# Designing a nanobody against a cyanobacterial PEP-CTERM protein

The target is a PEP-CTERM sorting domain-containing protein from Cyanophyceae.

Target sequence: MNKYTSFLALAAAVGFLGAPVSANAFTLGGVINGEADFNKLGATIDVAAEGRIGDLSGAAEHEFNIHYDNENGHQIVPTEYRSFDWVNGQGEDFTLTFDDGTLTYEIGGKTLEYSITDTLNDLFIRTTARKQDNSVVVDNLILNGQAIAENSSFTCSEGCDYWNSSQYLWLTDLEESFTLTGTTTMTWTGDPRDLKDKDNPAPHRSELAFQVKLGDVIIGEGLADELATVPEPVSMSLFSVGVVSLAMASLRRQQKG

Starting nanobody, numbered sequentially rather than by an antibody scheme: QVKLEESGGGLVQAGGSLRLSCAASGRTDGINAMGWFRQTPGKERELVAAISWIDGSTHYADSVKGRFTISRDNAKSTVYLQMNSLKPEDTAVYYCAAFDPDYFGRYWGPGTQVTVSS

The two are predicted to dock like this:
Amino acid sequence: MNKYTSFLALAAAVGFLGAPVSANAFTLGGVINGEADFNKLGATIDVAAEGRIGDLSGAAEHEFNIHYDNENGHQIVPTEYRSFDWVNGQGEDFTLTFDDGTLTYEIGGKTLEYSITDTLNDLFIRTTARKQDNSVVVDNLILNGQAIAENSSFTCSEGCDYWNSSQYLWLTDLEESFTLTGTTTMTWTGDPRDLKDKDNPAPHRSELAFQVKLGDVIIGEGLADELATVPEPVSMSLFSVGVVSLAMASLRRQQKG
Amino acid sequence: QVKLEESGGGLVQAGGSLRLSCAASGRTDGINAMGWFRQTPGKERELVAAISWIDGSTHYADSVKGRFTISRDNAKSTVYLQMNSLKPEDTAVYYCAAFDPDYFGRYWGPGTQVTVSS
Repeated sequence: MNKYTSFLALAAAVGFLGAPVSANAFTLGGVINGEADFNKLGATIDVAAEGRIGDLSGAAEHEFNIHYDNENGHQIVPTEYRSFDWVNGQGEDFTLTFDDGTLTYEIGGKTLEYSITDTLNDLFIRTTARKQDNSVVVDNLILNGQAIAENSSFTCSEGCDYWNSSQYLWLTDLEESFTLTGTTTMTWTGDPRDLKDKDNPAPHRSELAFQVKLGDVIIGEGLADELATVPEPVSMSLFSVGVVSLAMASLRRQQKG
Repeated sequence: QVKLEESGGGLVQAGGSLRLSCAASGRTDGINAMGWFRQTPGKERELVAAISWIDGSTHYADSVKGRFTISRDNAKSTVYLQMNSLKPEDTAVYYCAAFDPDYFGRYWGPGTQVTVSS
């Protein structure tokens, strides 16, 4: 008697076991802090829309992309990186639309498209900042006309490292078609690209990034019984990452798939 | 793509030690971190230890802190897991993993069995 079938709180809520969510376009999965906790979730990501400032060896510094993996490895749309003039502290409005197998990403008057046949049930908004006093905020989120009070936001404070340099906002139970709108703001001090470890020549990496990752997570029945770890209002507290019950759900998915 | 190969698993008595190795080959220029997950039958894979290629920082599961140490050799594209004070509960298949969360690459090795007898 829980989850978005929690409309059944008035009529004995049906668990999240396939009950309809006719009143909502999505379910809030929760906020995930850091890469270790995201990796416990065991998500399968099929496609991502992104904006970033990276330190690639002479390749790209200010970018926006759609990217995906196939049998030939990591792929980018377009096939070469596409530059974007990120302005320090300036919000950039974006729209991400999935309809009839086409993902359309619009930001700053620019548009990318990618055709994908996979079902996309889960959406993660990742924010990453890896240099002190840099930040990325993705806010003003609306999914299929429903405002989302939560943000994805990260500010690198003193002592942030790879493992505490990101936040994910997780949305699940997406409809077959969806439109997400929001605003992304990258803020930096100094040069955000100058973050190489002189003793460990850096691989390609995002120094500042936002990403909307789309794919699937399968959550088992036991998760609903352990939702006490979500500190938000009841509807948001039903889904959280980083708790033992979520790890159990992920294990069940690994065994089936 | 990226190929991961583990070695160093086996049978050890409780209180003993093992050292796992994982070598990465192929297109390793996108890897941001490497480490190990472990899995027992009927349970999900759990993150055990990982080390960042970006800044050398480490992460450990609470159950292994103080007993396990992860390290890297950049010249060989290799990570090591030194497992000390092993307990029967550490018995699992240990999978090497490489992470690229800036895209969404996550690569797995075939796994190596670690068995700790009491």

Every structure and binding effect here is a computed estimate, and none has been measured.

1. The binder's D55, in CDR2, hydrogen-bonds to the backbone of target Y162. Is binding gained or reduced with D55G? Sharply reduced, the prediction says, against the starting design, our first reference. The variant has no reliable placement on the target. Glycine removes the hydrogen-bonding side chain and adds flexibility, and either could unsettle the loop.

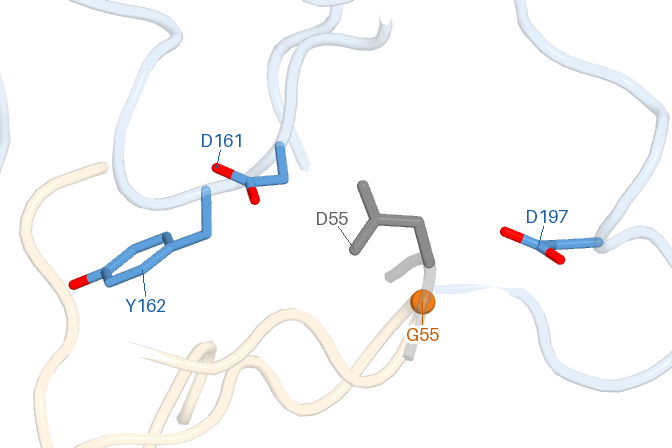
D55G near target D161, Y162 and D197, with the old side chain gray, the new one orange and target residues blue. These views use one predicted model apiece and draw its polar contacts as dashes; some don't hold up in repeat predictions, and the text doesn't count them.

2. In CDR1, N32 rests against target Y162. Would N32Y help or hurt the interaction? It is predicted to hurt. The new tyrosine meets target P203 instead, which suggests that the ring is too large for the space beside Y162 and finds a poorer partner.

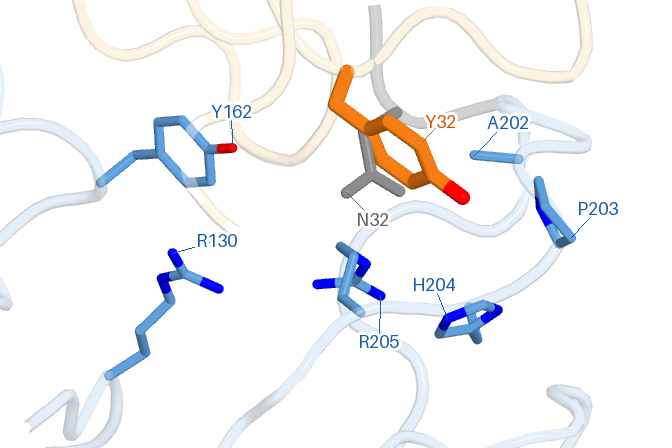
N32Y with target Y162, P203 and their neighbours.

3. F99, in CDR3, lies against target W163. What does F99I mean for binding? Weaker predicted binding. Isoleucine contacts target N39 instead, and although binder R27 gains a hydrogen bond to the backbone of target N72, binder W53 and Y103 lose theirs to target N200 and R52. A branched side chain probably fills this space less well than a flat ring.

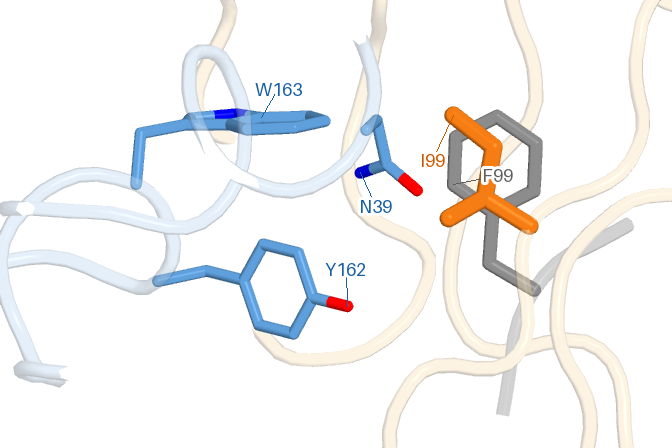
F99I with target N39, Y162 and W163.

4. While F99 touches target W163, its CDR3 neighbour Y103 sits against target R52, H67 and H74, hydrogen-bonding to R52 and, through its backbone, to K213. How does F99H/Y103F compare with the reference? It probably does far worse, and no convincing complex emerges. One substitution makes a hydrophobic ring polar and the other removes a hydroxyl, but their effects cannot be separated.

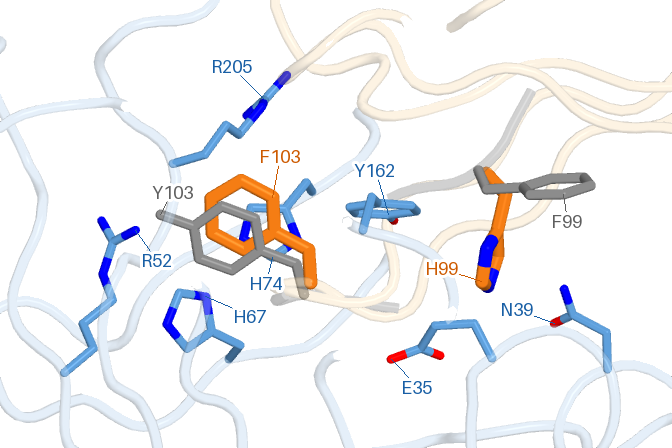
F99H/Y103F amid target residues including N39, R52, H67, H74 and Y162.

5. R106, in CDR3, hydrogen-bonds to the side chain and backbone of target N39. How does R106Y affect the thermodynamic favourability of binding? The computed favourability drops steeply. Tyrosine still touches and hydrogen-bonds to N39, but the backbone bond goes, and binder Y103 loses its bond to target R52 while meeting R205. A rigid ring may disturb how CDR3 sits, though these changes hardly explain so large a drop.

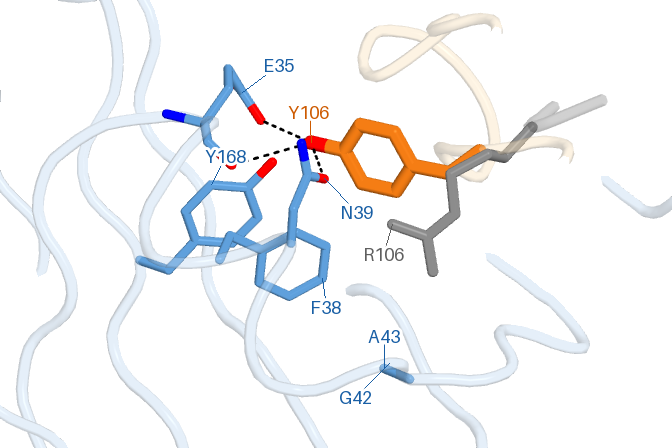
R106Y with target E35, F38, N39 and nearby residues.

6. G30, in CDR1, grazes target H204, while S57, in CDR2, touches target D161 and makes a backbone hydrogen bond to W163. Does G30I/S57Y gain or lose binding? It loses, according to the model. The nanobody docks differently: I30 brushes target Y162, W163 and R205, while Y57 lies against K40 and E221 and bonds to the backbone of E221 and G222. The added bulk may not fit the original arrangement, but either substitution could be responsible.

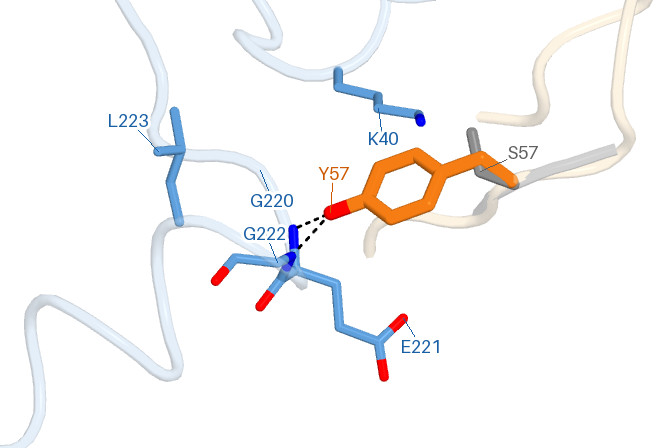
S57Y near target K40, E221 and G222, with the old binder laid onto the new pose.

7. P101, in CDR3, contacts target E35 and Y162, and its backbone hydrogen-bonds to K213. Would P101D help or hurt? It is expected to help, and this variant becomes the reference. The aspartate sits loosely among target R52, R126, R130, S206, Q211 and K213, a largely positive patch that plausibly welcomes an acid. The contacts are only a partial explanation, because binder D102 gives up its salt bridges to R126 and R130, moves its backbone bond from Q211 to K213, and approaches the like-charged target E50.

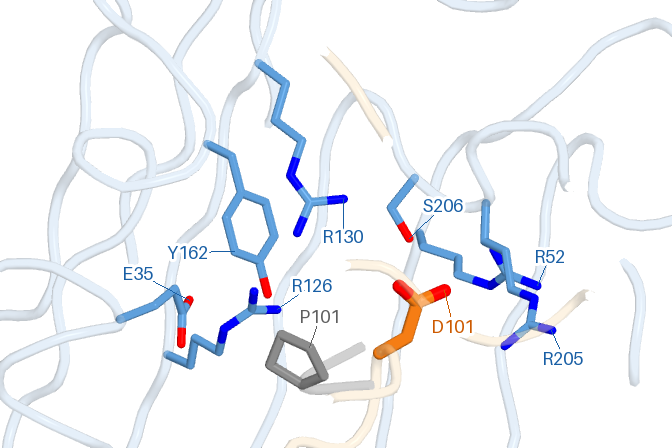
P101D with target residues including E35, R52, R126, R130 and Y162.

8. In this reference, F104 of CDR3 lies against target I45 and D69. What is the consequence of F104S? Predicted binding falls. Serine keeps the I45 contact but no longer reaches D69, so the broad face of the ring probably supplies packing that a small polar group cannot.

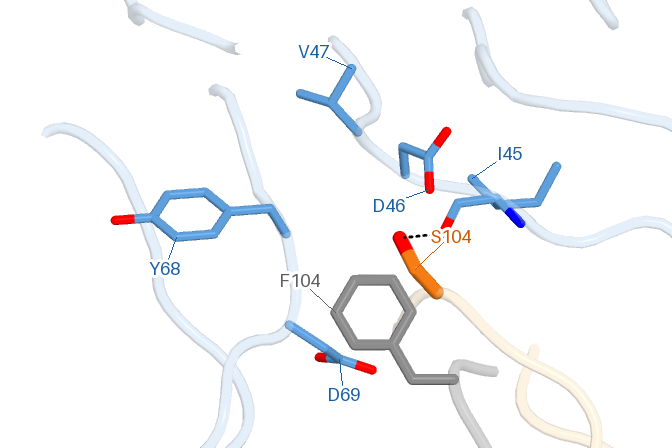
F104S with target I45, D46, V47, Y68 and D69.

9. The binder's S52, in CDR2, nestles against target Y162. How does S52V measure up to the reference? It is predicted to fall far short, with no dependable docking. Valine is only modestly larger, but it branches next to the backbone and lacks a hydroxyl, so this spot may be tight, may need polarity, or both.

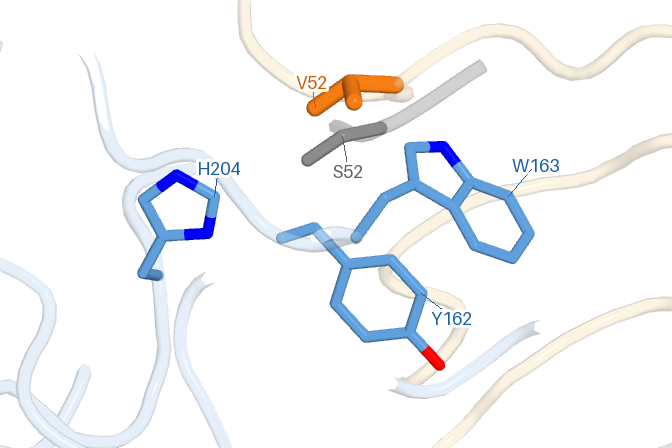
S52V with target Y162, W163 and H204.

10. T28, in CDR1, has no lasting contact with the target. Does T28Y make binding more or less favourable? Neither: the predicted effect is about nil, and the reference stays. Tyrosine finds no steady partner either, probably because this position lies outside the interface. Elsewhere, gains by binder I54 and R106 accompany losses by D102 and Y103.

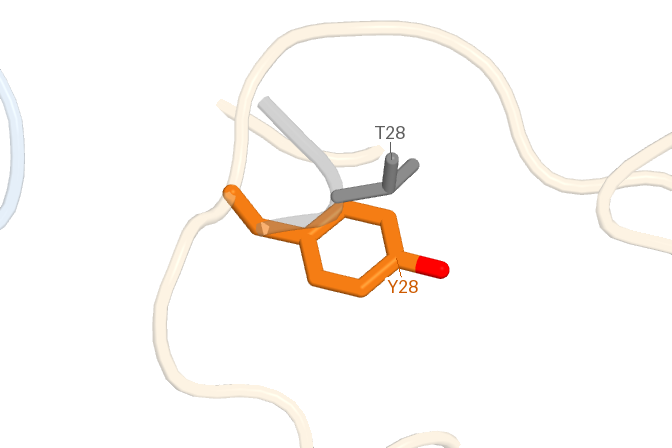
T28Y, with the old binder laid onto the new pose and no target residue close enough to draw.

11. S57 still touches target D161 and bonds through its backbone to W163. Is binding gained or reduced with S57G? Reduced, in the model. The backbone bond survives but the D161 contact disappears, and in CDR3, D101 gains a bond to target Y162 as D102 loses one to K213. The serine side chain likely contributes a small, useful contact and keeps CDR2 firmer than glycine does.

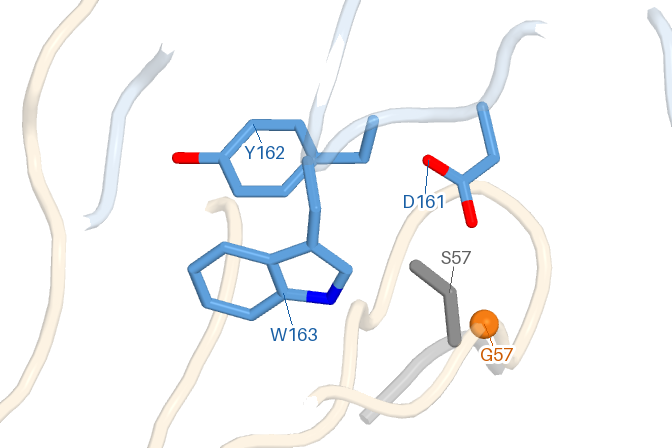
S57G with target D161, Y162 and W163.

12. Back at binder S52, beside target Y162, would S52I help or hurt? It is predicted to hurt badly, and the model cannot settle on a binding mode. Isoleucine shares valine's branching and lack of a hydroxyl, which strengthens the inference that this position needs something small or polar.

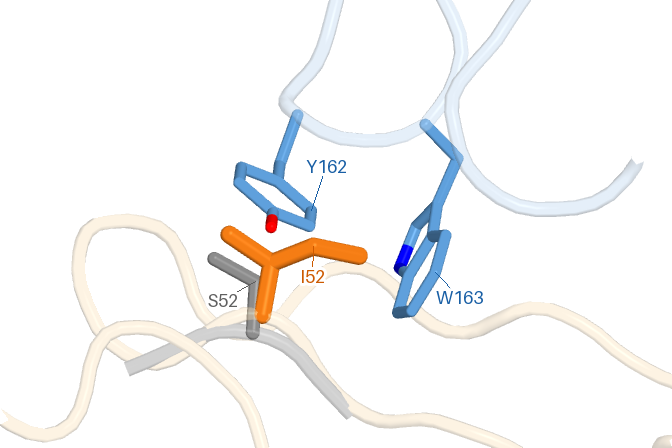
S52I beside target Y162 and W163, with the variant laid onto the earlier design's pose.

13. R106 has no stable target contact in the reference carrying P101D. What does R106A do to binding? It leaves predicted binding essentially unaltered and is not kept. Alanine just reaches target N39, and the pose shifts, bringing binder F37 against target K40 and D101 against E35 and Y162 while D102 and Y103 lose contacts. Arginine seems dispensable here. The earlier tyrosine result may reflect an awkward ring, or a background in which arginine was more engaged.

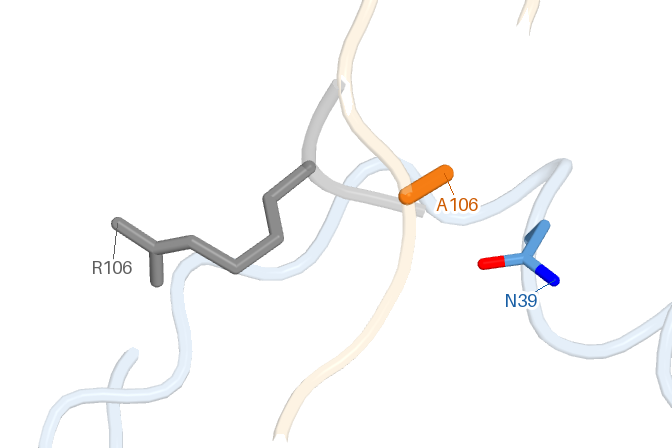
R106A near target N39, with the old binder laid onto the new pose.

14. A33, in CDR1, touches target Y162 and W163. How does A33V compare with the reference? It probably outperforms it, and takes its place. Valine keeps both aromatic partners, and its extra methyl groups likely fill the space against them more fully. The pose also shifts: binder N32 leaves Y162, and D102 loses its backbone bond to target K213 but escapes the like charge of E50.

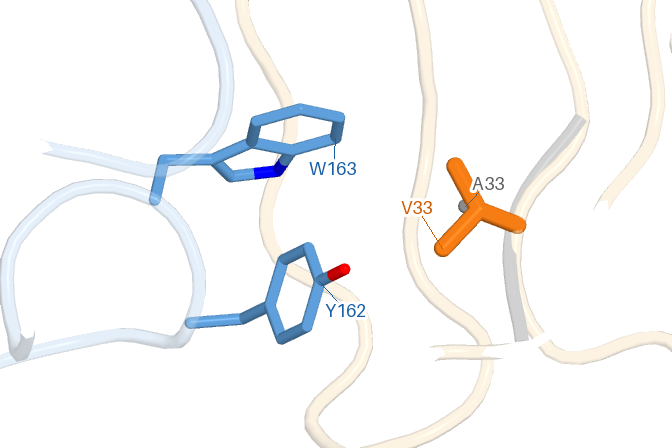
A33V with target Y162 and W163, with the old binder laid onto the new pose.

15. Neither N32 in CDR1 nor G105 in CDR3 now holds a steady target contact. How does N32D/G105K affect the favourability of binding? The computed favourability rises, and both substitutions join the reference. D32 still has no regular partner, and K105 only skims target D69. Binder I54 gains contact with target R205, while D102 loses a bond to Q211. Attraction between lysine and D69 may contribute, but the contacts explain little and neither substitution can take the credit alone.

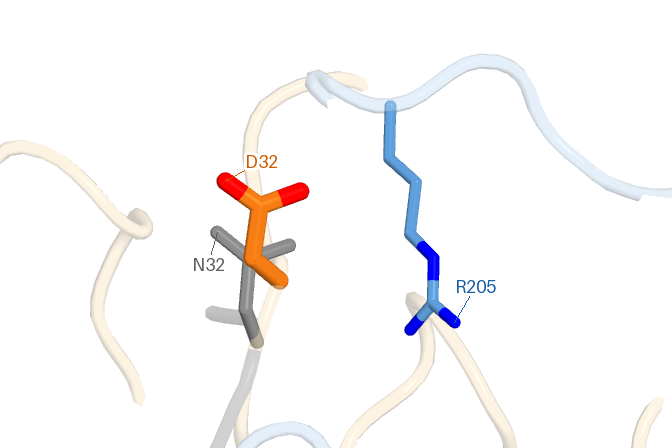
N32D near target R205.

16. With K105 at the edge of target D69, is binding gained or reduced by K105R? Neither, as predicted binding is about the same, so lysine stays. Arginine settles against D69 and forms a salt bridge, and binder F104 gains contact with target H74. An exposed salt bridge may only repay the cost of displacing water and immobilising a long side chain.

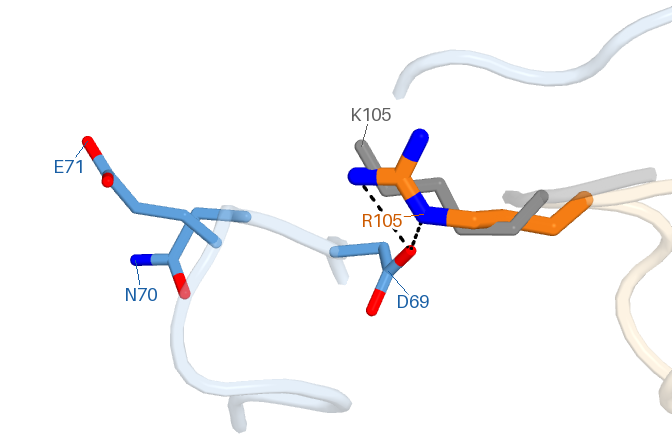
K105R with target D69, N70 and E71.

The best design overall is variant 15, which carries N32D/A33V/P101D/G105K. It is predicted to bind far better than the starting nanobody, with a confidently modelled interface.

Final sequence: QVKLEESGGGLVQAGGSLRLSCAASGRTDGIDVMGWFRQTPGKERELVAAISWIDGSTHYADSVKGRFTISRDNAKSTVYLQMNSLKPEDTAVYYCAAFDDDYFKRYWGPGTQVTVSS

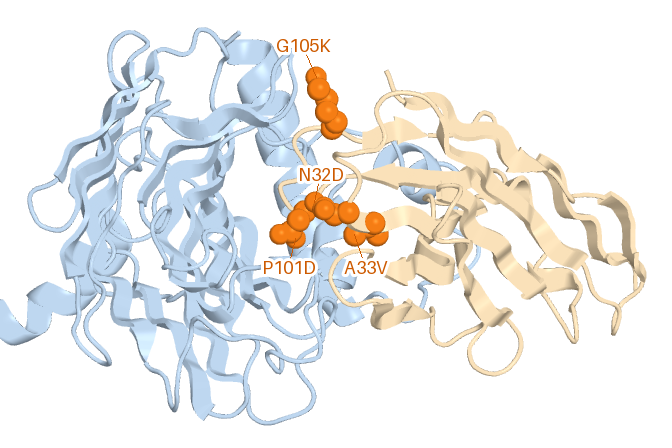
The final complex, with the target pale blue, the binder pale orange and side chains that differ from the start as orange spheres.

What does this target want? The predictions favour a close fit around its aromatic pair, Y162 and W163. On the binder, that means a compact hydrophobic valine at 33, a small serine at 52, an aspartate at 55 to bond to the Y162 backbone, and a serine at 57 against target D161.

In CDR3, they favour an acid at 101. In the final model, binder D101 and D102 form salt bridges with target R126 and K213 respectively, although D101 also lies near the like-charged E35. Phenylalanine is preferred over the alternatives tried at 99, which ends up against target N39, and at 104, which covers target I45 to V47 and H67 to D69. Binder Y103 hydrogen-bonds to target E35, N39 and the I45 backbone, though it was never changed alone. Lysine and arginine serve about equally at 105, position 28 tolerates tyrosine, and 106 tolerates alanine once D101 is present.

The predictions argue against branched hydrophobic residues at 52, glycine at 55 or 57, tyrosine at 32 or 106, and giving up the rings at 99 or 104.